Side-chain changes in a minibinder against a DUF4254 domain-containing protein

The target is a DUF4254 domain-containing protein from Micromonosporaceae.

Target sequence: MPLRSVGDPPLIPNQQSGTPLPSSDLIISTFGGRPRVLPEVWTVPLHAASRLASHHREQWAAETISRDPAADDHVVAAAKRSIDRLNATRVALIGEIDSWVEQVIRPPGGAPLHTETIGSVVDRLAIAWVRWRRFSETAQLGPSEVDPSVALQQYTELTEAFDTLVLDIHEGRRRIPHWRTLKSYREPR

Starting binder: MSELEQLLLDALIDALEDVELYEKLREKYGDSDSDGKISDEDLDRLYARADRAKDAYDDYLESQ

Predicted starting complex, target first:
């Protein structure tokens, strides 16, 4: 049995099975921020994923500043306001992905429910990718307290789990929640 | 190059970058740490991801 014909989502949408979800590899390829024209079938989720990764890189910088004991109080306060703004943007980007998924994925009746939305898992992928890359960069400069191997393990396990989820959804073995409204606006701001 | 071809190529490049970053860490810190700080299983996962990305790119090119 050729392994390559199993486990990968179709490259071209199948009208009978709906629009395929992008694999982790395609999503992650957008995280570096390289400008490109995205395939129209995935413009919405991939553009949002790219912005999530950019958001998490920016949040990492702001969190670093907010914890710096040498930083001026005014700089720390500005960093904390930036973190609050970034959190609102993060929620909106997750919602854009989830809205797209709701439009293109037909839920299979009776399939077990997964505990997270696709946008939430993409957000976790972006966080894991930023942590892995940042910890690797820090460790390459010299001894440090960061542990890049744990970050790598979390990142690789999550990419594999995402691809398994995508396959299960397309094969009708799992369905995802559509709690976008509940997730986006449950809490006061 | 088509948008899809470019995206598939970028996925392969990203997967290879992860392999390179991991191998640099292994070279710098070695694998003498028995606590599994840099494991062979993680390396196998990164190579498998790179192989999958390469197969997807090659399959697309052959379908053109």

All structures and effects described here are computed predictions, not binding measurements.

Step 1. The binder changes are I13->E and I38->R, at residues that only graze target R34 and S149, respectively. Judged against the starting parent, the predicted hold is firmer, and both changes are carried forward. E13 remains peripheral, while R38 reaches target Q153, which may suit a long polar side chain.

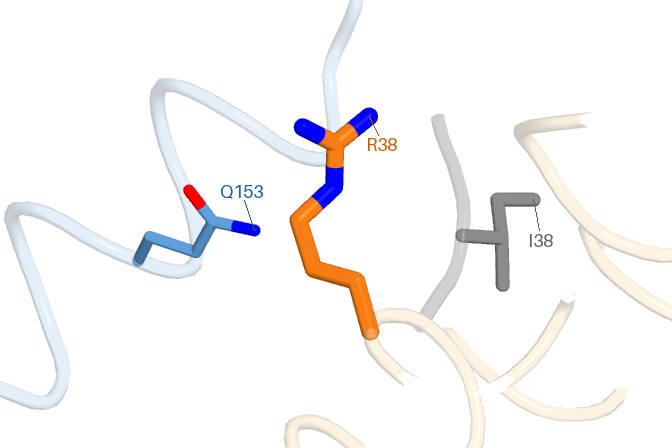
I38->R near target Q153, with the parent laid onto the new pose (old side chain gray, new orange, target residues blue). Throughout, dashed lines are the polar contacts of just the one model drawn; a bond that most other predictions lack is treated as absent in the text.

Step 2. E3->D, L25->V and L46->A shorten binder residues that touch, in turn, target V37 to P39, the W132/S136/A139/Q140/P148 patch, and L152. The variant is expected to bind far less tightly than the parent. D3 loses target L38, V25 keeps only S136 and P148, and A46 loses contact, suggesting underfilled packing.

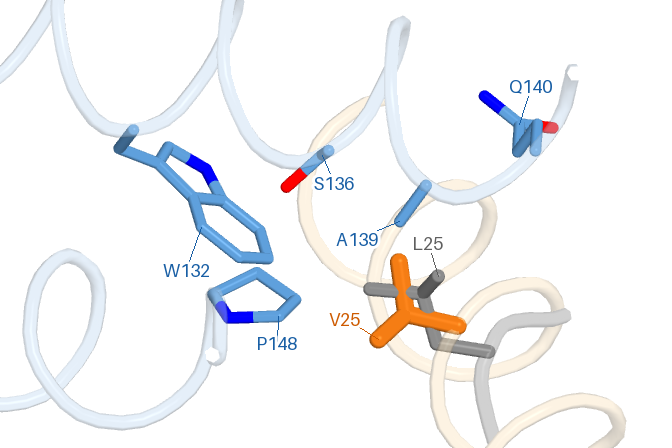
L25->V among target W132, S136, A139, Q140 and P148.

Step 3. E3->P, D10->A and D42->L remove binder acids that, respectively, lie against target V37 to P39, form salt bridges with R34 and R36, and hydrogen-bond to Q153. The modelled binder now binds more tightly and becomes the parent. P3 keeps the same neighbors, A10 gives up the bridges, and L42 covers target S149, L152 and Q153. Better nonpolar packing plausibly outweighs the lost polar bonds.

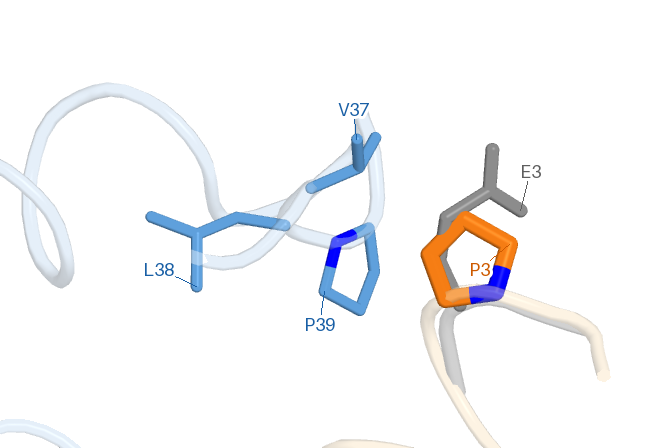
E3->P beside target V37, L38 and P39.

Step 4. The changes are L4->M, L7->V and K24->A. The old residues meet target P39, the L26/P39/L46 cluster and, faintly, Q140. Predicted binding holds steady, and the parent stays. M4 adds target W42 while V7 loses target L46, and A24 remains marginal.

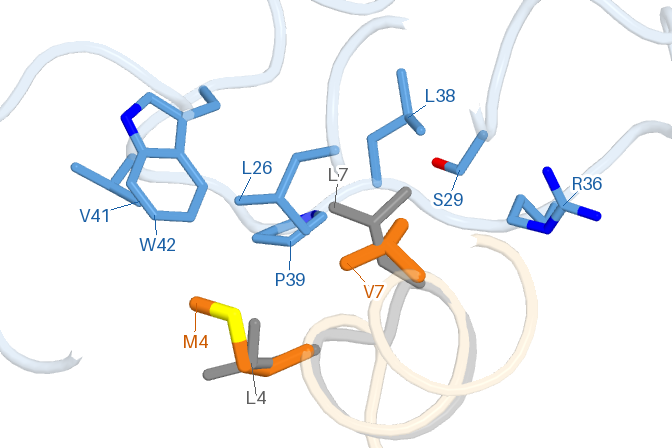
L7->V and L4->M near target L26, P39 and W42.

Step 5. L4->M, beside target P39, joins D18->T and S32->R. Binder D18 hydrogen-bonds to target W132 and pairs with R133, while S32 skims D147 and S149. The variant is predicted to show weaker binding than the parent. M4 again reaches target W42, T18 merely rests against W132, and R32 finds no partner. Lost polar bonds may contribute, but no change is isolated.

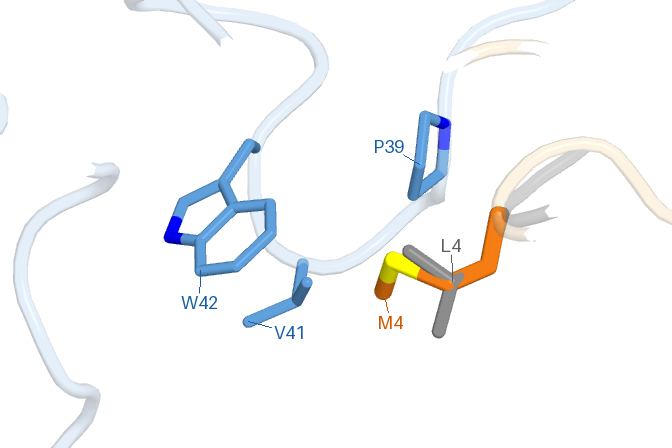
L4->M near target P39, V41 and W42.

Step 6. L8->A trims a binder residue grazing target L26, and D18->R reverses the charge facing target R133. Against the parent, the predicted hold is far looser. The binder shifts, A8 loses contact, and R18 lies along target W132, L152 and Y155. Binder D14 also loses its bridge to target R133, consistent with repulsion between the arginines.

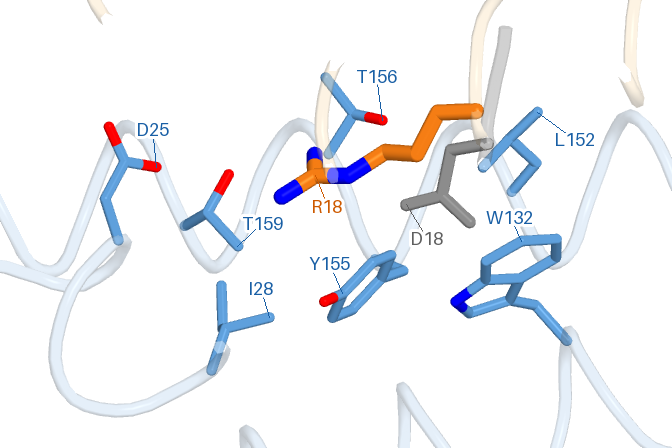
D18->R near target W132, L152 and Y155.

Step 7. L7->F enlarges the binder residue against target L26, P39 and L46, while D59->K and Y60->W alter positions without stable contacts. The variant is expected to bind less tightly than the parent. F7 adds target R36 and L38, but binder P3 loses L38 and P39, so the ring may crowd the helix start away.

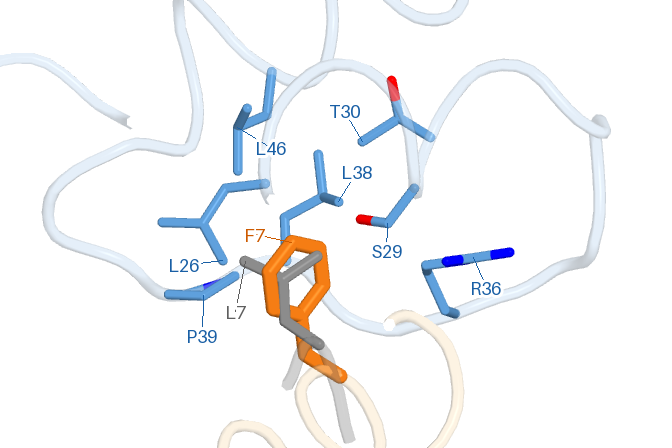
L7->F among target L26, R36, L38, P39 and L46.

Step 8. Y22->L, R52->F and D59->P replace binder residues touching, in turn, target W132 and L152, target R4, and nothing consistently. The modelled binder binds far more loosely than the parent. L22 loses target W132, and F52 adds target D25, whose salt bridge to binder R49 disappears. Either loss could matter, as could a proline straining the second helix.

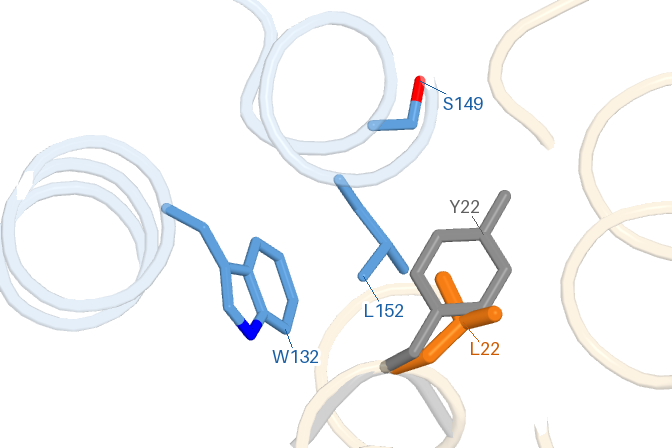
Y22->L near target W132, S149 and L152.

Step 9. L7->V and D18->T, at the target's L26/P39/L46 cluster and W132/R133 pair, come with L21->A. Binder L21 leans on target W132 and R133 and makes a backbone hydrogen bond to Q140. Predicted binding holds steady. V7 loses target L46, and T18 and A21 touch only W132, so the bridge from position 18 appears dispensable here.

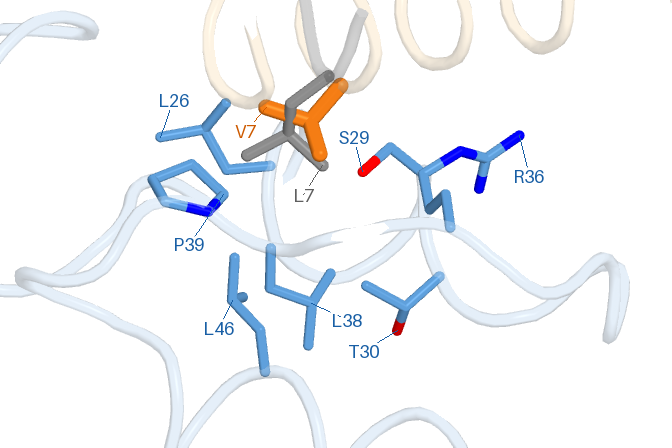
L7->V near target L26, P39 and L46.

Step 10. L4->M and L21->A, facing target P39 and W132/R133/Q140, accompany L25->I in the target's W132 to P148 patch. The variant is predicted to show binding on par with the parent. M4 adds target W42 and A21 nearly withdraws, but I25 keeps the whole patch, probably because it preserves leucine's bulk.

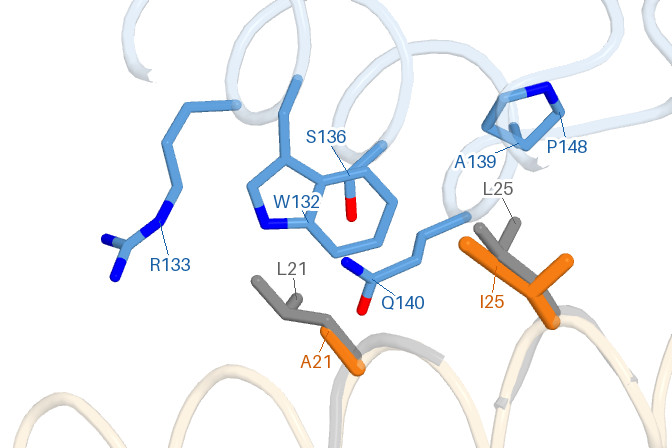
L25->I and L21->A near target W132, R133, S136, Q140 and P148.

Step 11. The changes are Y22->F, K28->M and Y60->N. Binder Y22 contacts target W132 and L152, K28 brushes A139 and Q140, and Y60 has no lasting partner. The predicted hold is neither firmer nor looser than the parent's. F22 retains only target L152, and M28 settles against Q140. Neither the tyrosine hydroxyl nor its W132 contact seems essential.

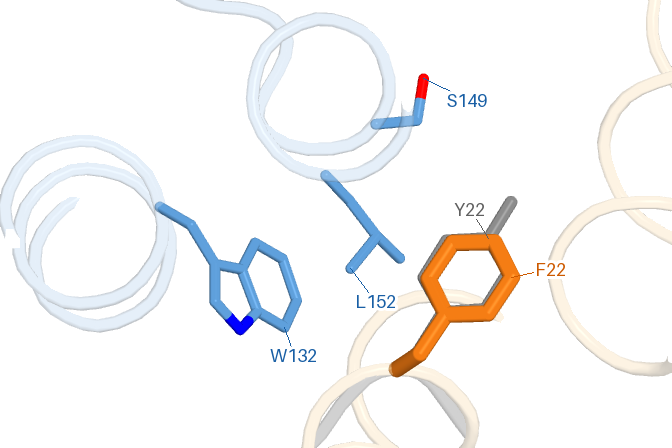
Y22->F near target W132, S149 and L152.

Step 12. D18->T, at target W132 and R133, is combined with S32->K, near D147 and S149, and L46->I, against L152. The variant is expected to bind about as well as the parent. T18 touches target W132, K32 is unengaged, and the similarly sized I46 keeps L152. With threonine tolerated again, step 5 may reflect R32 or that particular combination, though the contacts do not explain it.

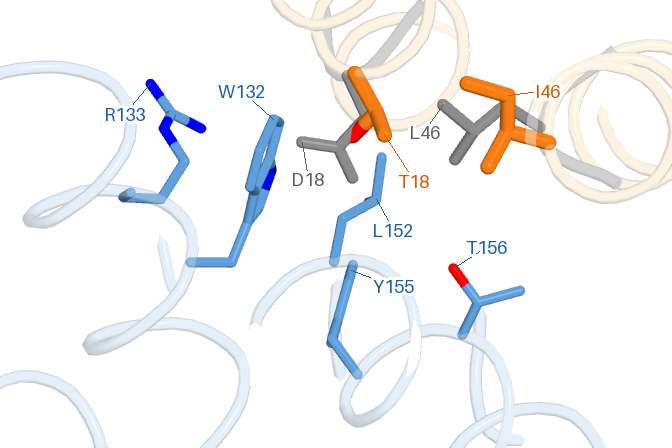
D18->T and L46->I near target W132, R133 and L152.

Step 13. L7->I, R45->N and L46->E alter binder residues that meet the target's L26/P39/L46 cluster, form a salt bridge with E160, and touch L152, respectively. The modelled binder binds far more loosely than the parent. It changes position, and none of the new residues holds a contact. A charge against nonpolar target L152 and the missing bridge are plausible causes.

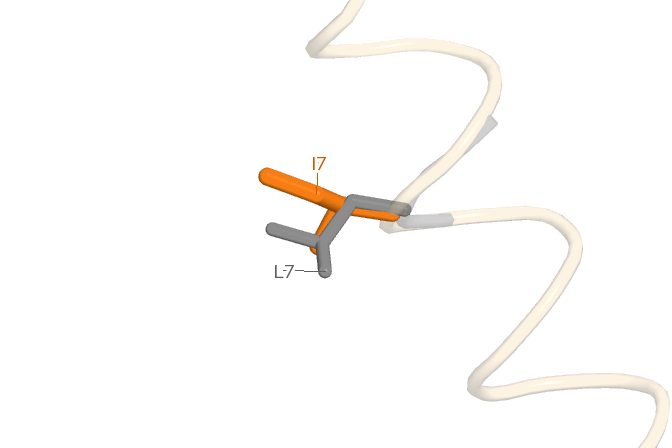
L7->I, with the parent laid onto the new pose.

Step 14. L4->M and L25->I, at target P39 and the W132 to P148 patch, return without L21->A. Predicted binding holds steady. M4 gains target W42, while I25 keeps W132, S136 and P148 but loses A139 and Q140, suggesting some leeway at that edge of the patch.

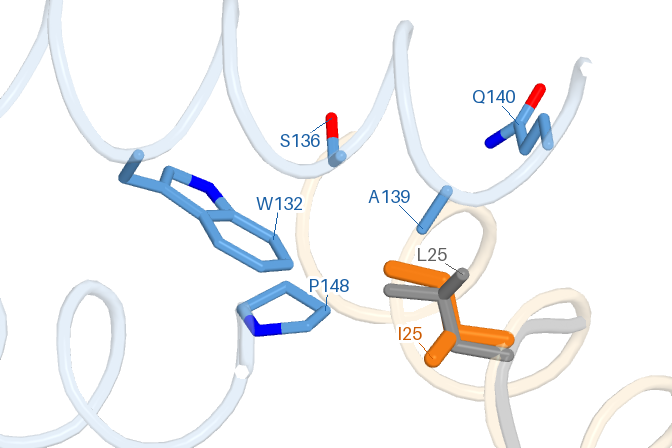
L25->I among target W132, S136, A139, Q140 and P148.

Step 15. Y22->R replaces the binder ring against target W132 and L152, and Y60->D changes a noncontacting residue. Binding is predicted to be weaker than the parent's. R22 keeps only target L152. F22 did likewise without penalty, so the aromatic ring itself may matter, perhaps by supporting neighboring binder side chains.

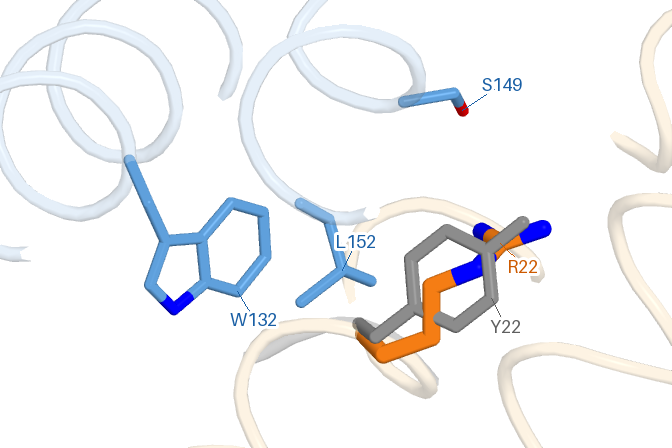
Y22->R near target W132, S149 and L152.

Step 16. The changes are R45->N, A53->H and D59->N. Binder R45 pairs with target E160, A53 grazes target D25, and D59 makes no stable contact. The predicted hold is looser than the parent's. N45 hydrogen-bonds to target E160 and H53 to target D25, but these bonds may not replace a charge pair.

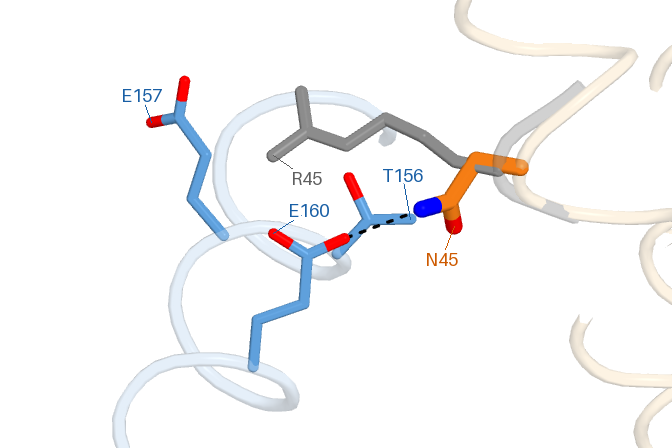
R45->N near target T156, E157 and E160.

Step 17. L4->M and L7->V, facing target P39 and the L26/P39/L46 cluster, are tried without K24->A. The variant is expected to bind about as well as the parent. As in step 4, M4 gains target W42 and V7 loses target L46, so this surface seems to accept several aliphatic shapes.

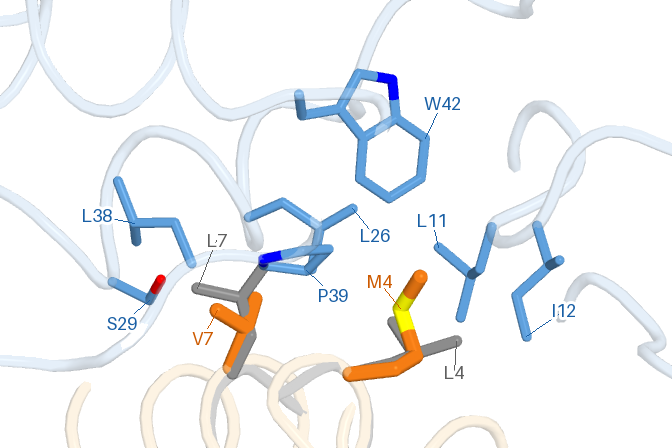
L7->V and L4->M near target L26, P39 and W42.

Step 18. P3->N and R52->S replace binder residues lying against target V37 to P39 and target R4. The modelled binder binds about as before. N3 keeps the same neighbors and S52 loses contact, suggesting that neither the proline nor the R4 contact is required.

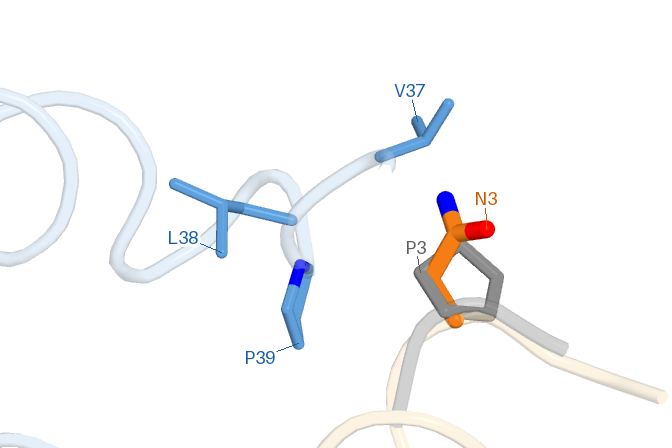
P3->N beside target V37, L38 and P39.

The best design is the parent from step 3, carrying E3->P, D10->A, I13->E, I38->R and D42->L, with a confidently modelled interface and tighter predicted binding than the start.

Final binder: MSPLEQLLLAALEDALEDVELYEKLREKYGDSDSDGKRSDELLDRLYARADRAKDAYDDYLESQ

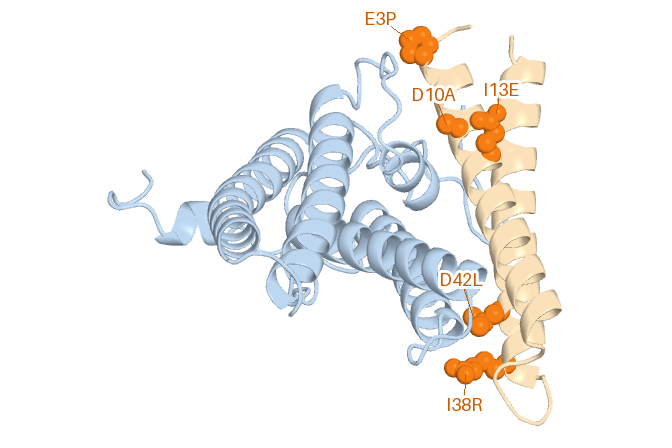
The final complex, with the target pale blue, the binder pale orange and side chains that differ from the start as orange spheres.

Because changes came in groups, individual preferences are inferences. The predictions favor a nonpolar core: leucine or isoleucine at binder 25, against target W132, S136 and P148, and an aromatic ring at 22, leucine at 42 and leucine or isoleucine at 46, around target L152. Near target L26 and P39, they favor leucine or valine at binder 7, with proline or asparagine accepted at 3.

Around this core, the favored design pairs binder D14, E17 and D18 with target R133, although threonine can serve at 18. Binder R38, R45 and R49 meet target D147, E160 and D25, and binder Y29 hydrogen-bonds to the target backbone at A139 and G142. Extra contacts alone, such as methionine at 4 reaching target W42, bring no predicted gain. The predictions disfavor variants with arginine at binder 18, leucine or arginine at 22, valine at 25, alanine or glutamate at 46, asparagine at 45, or phenylalanine at 7.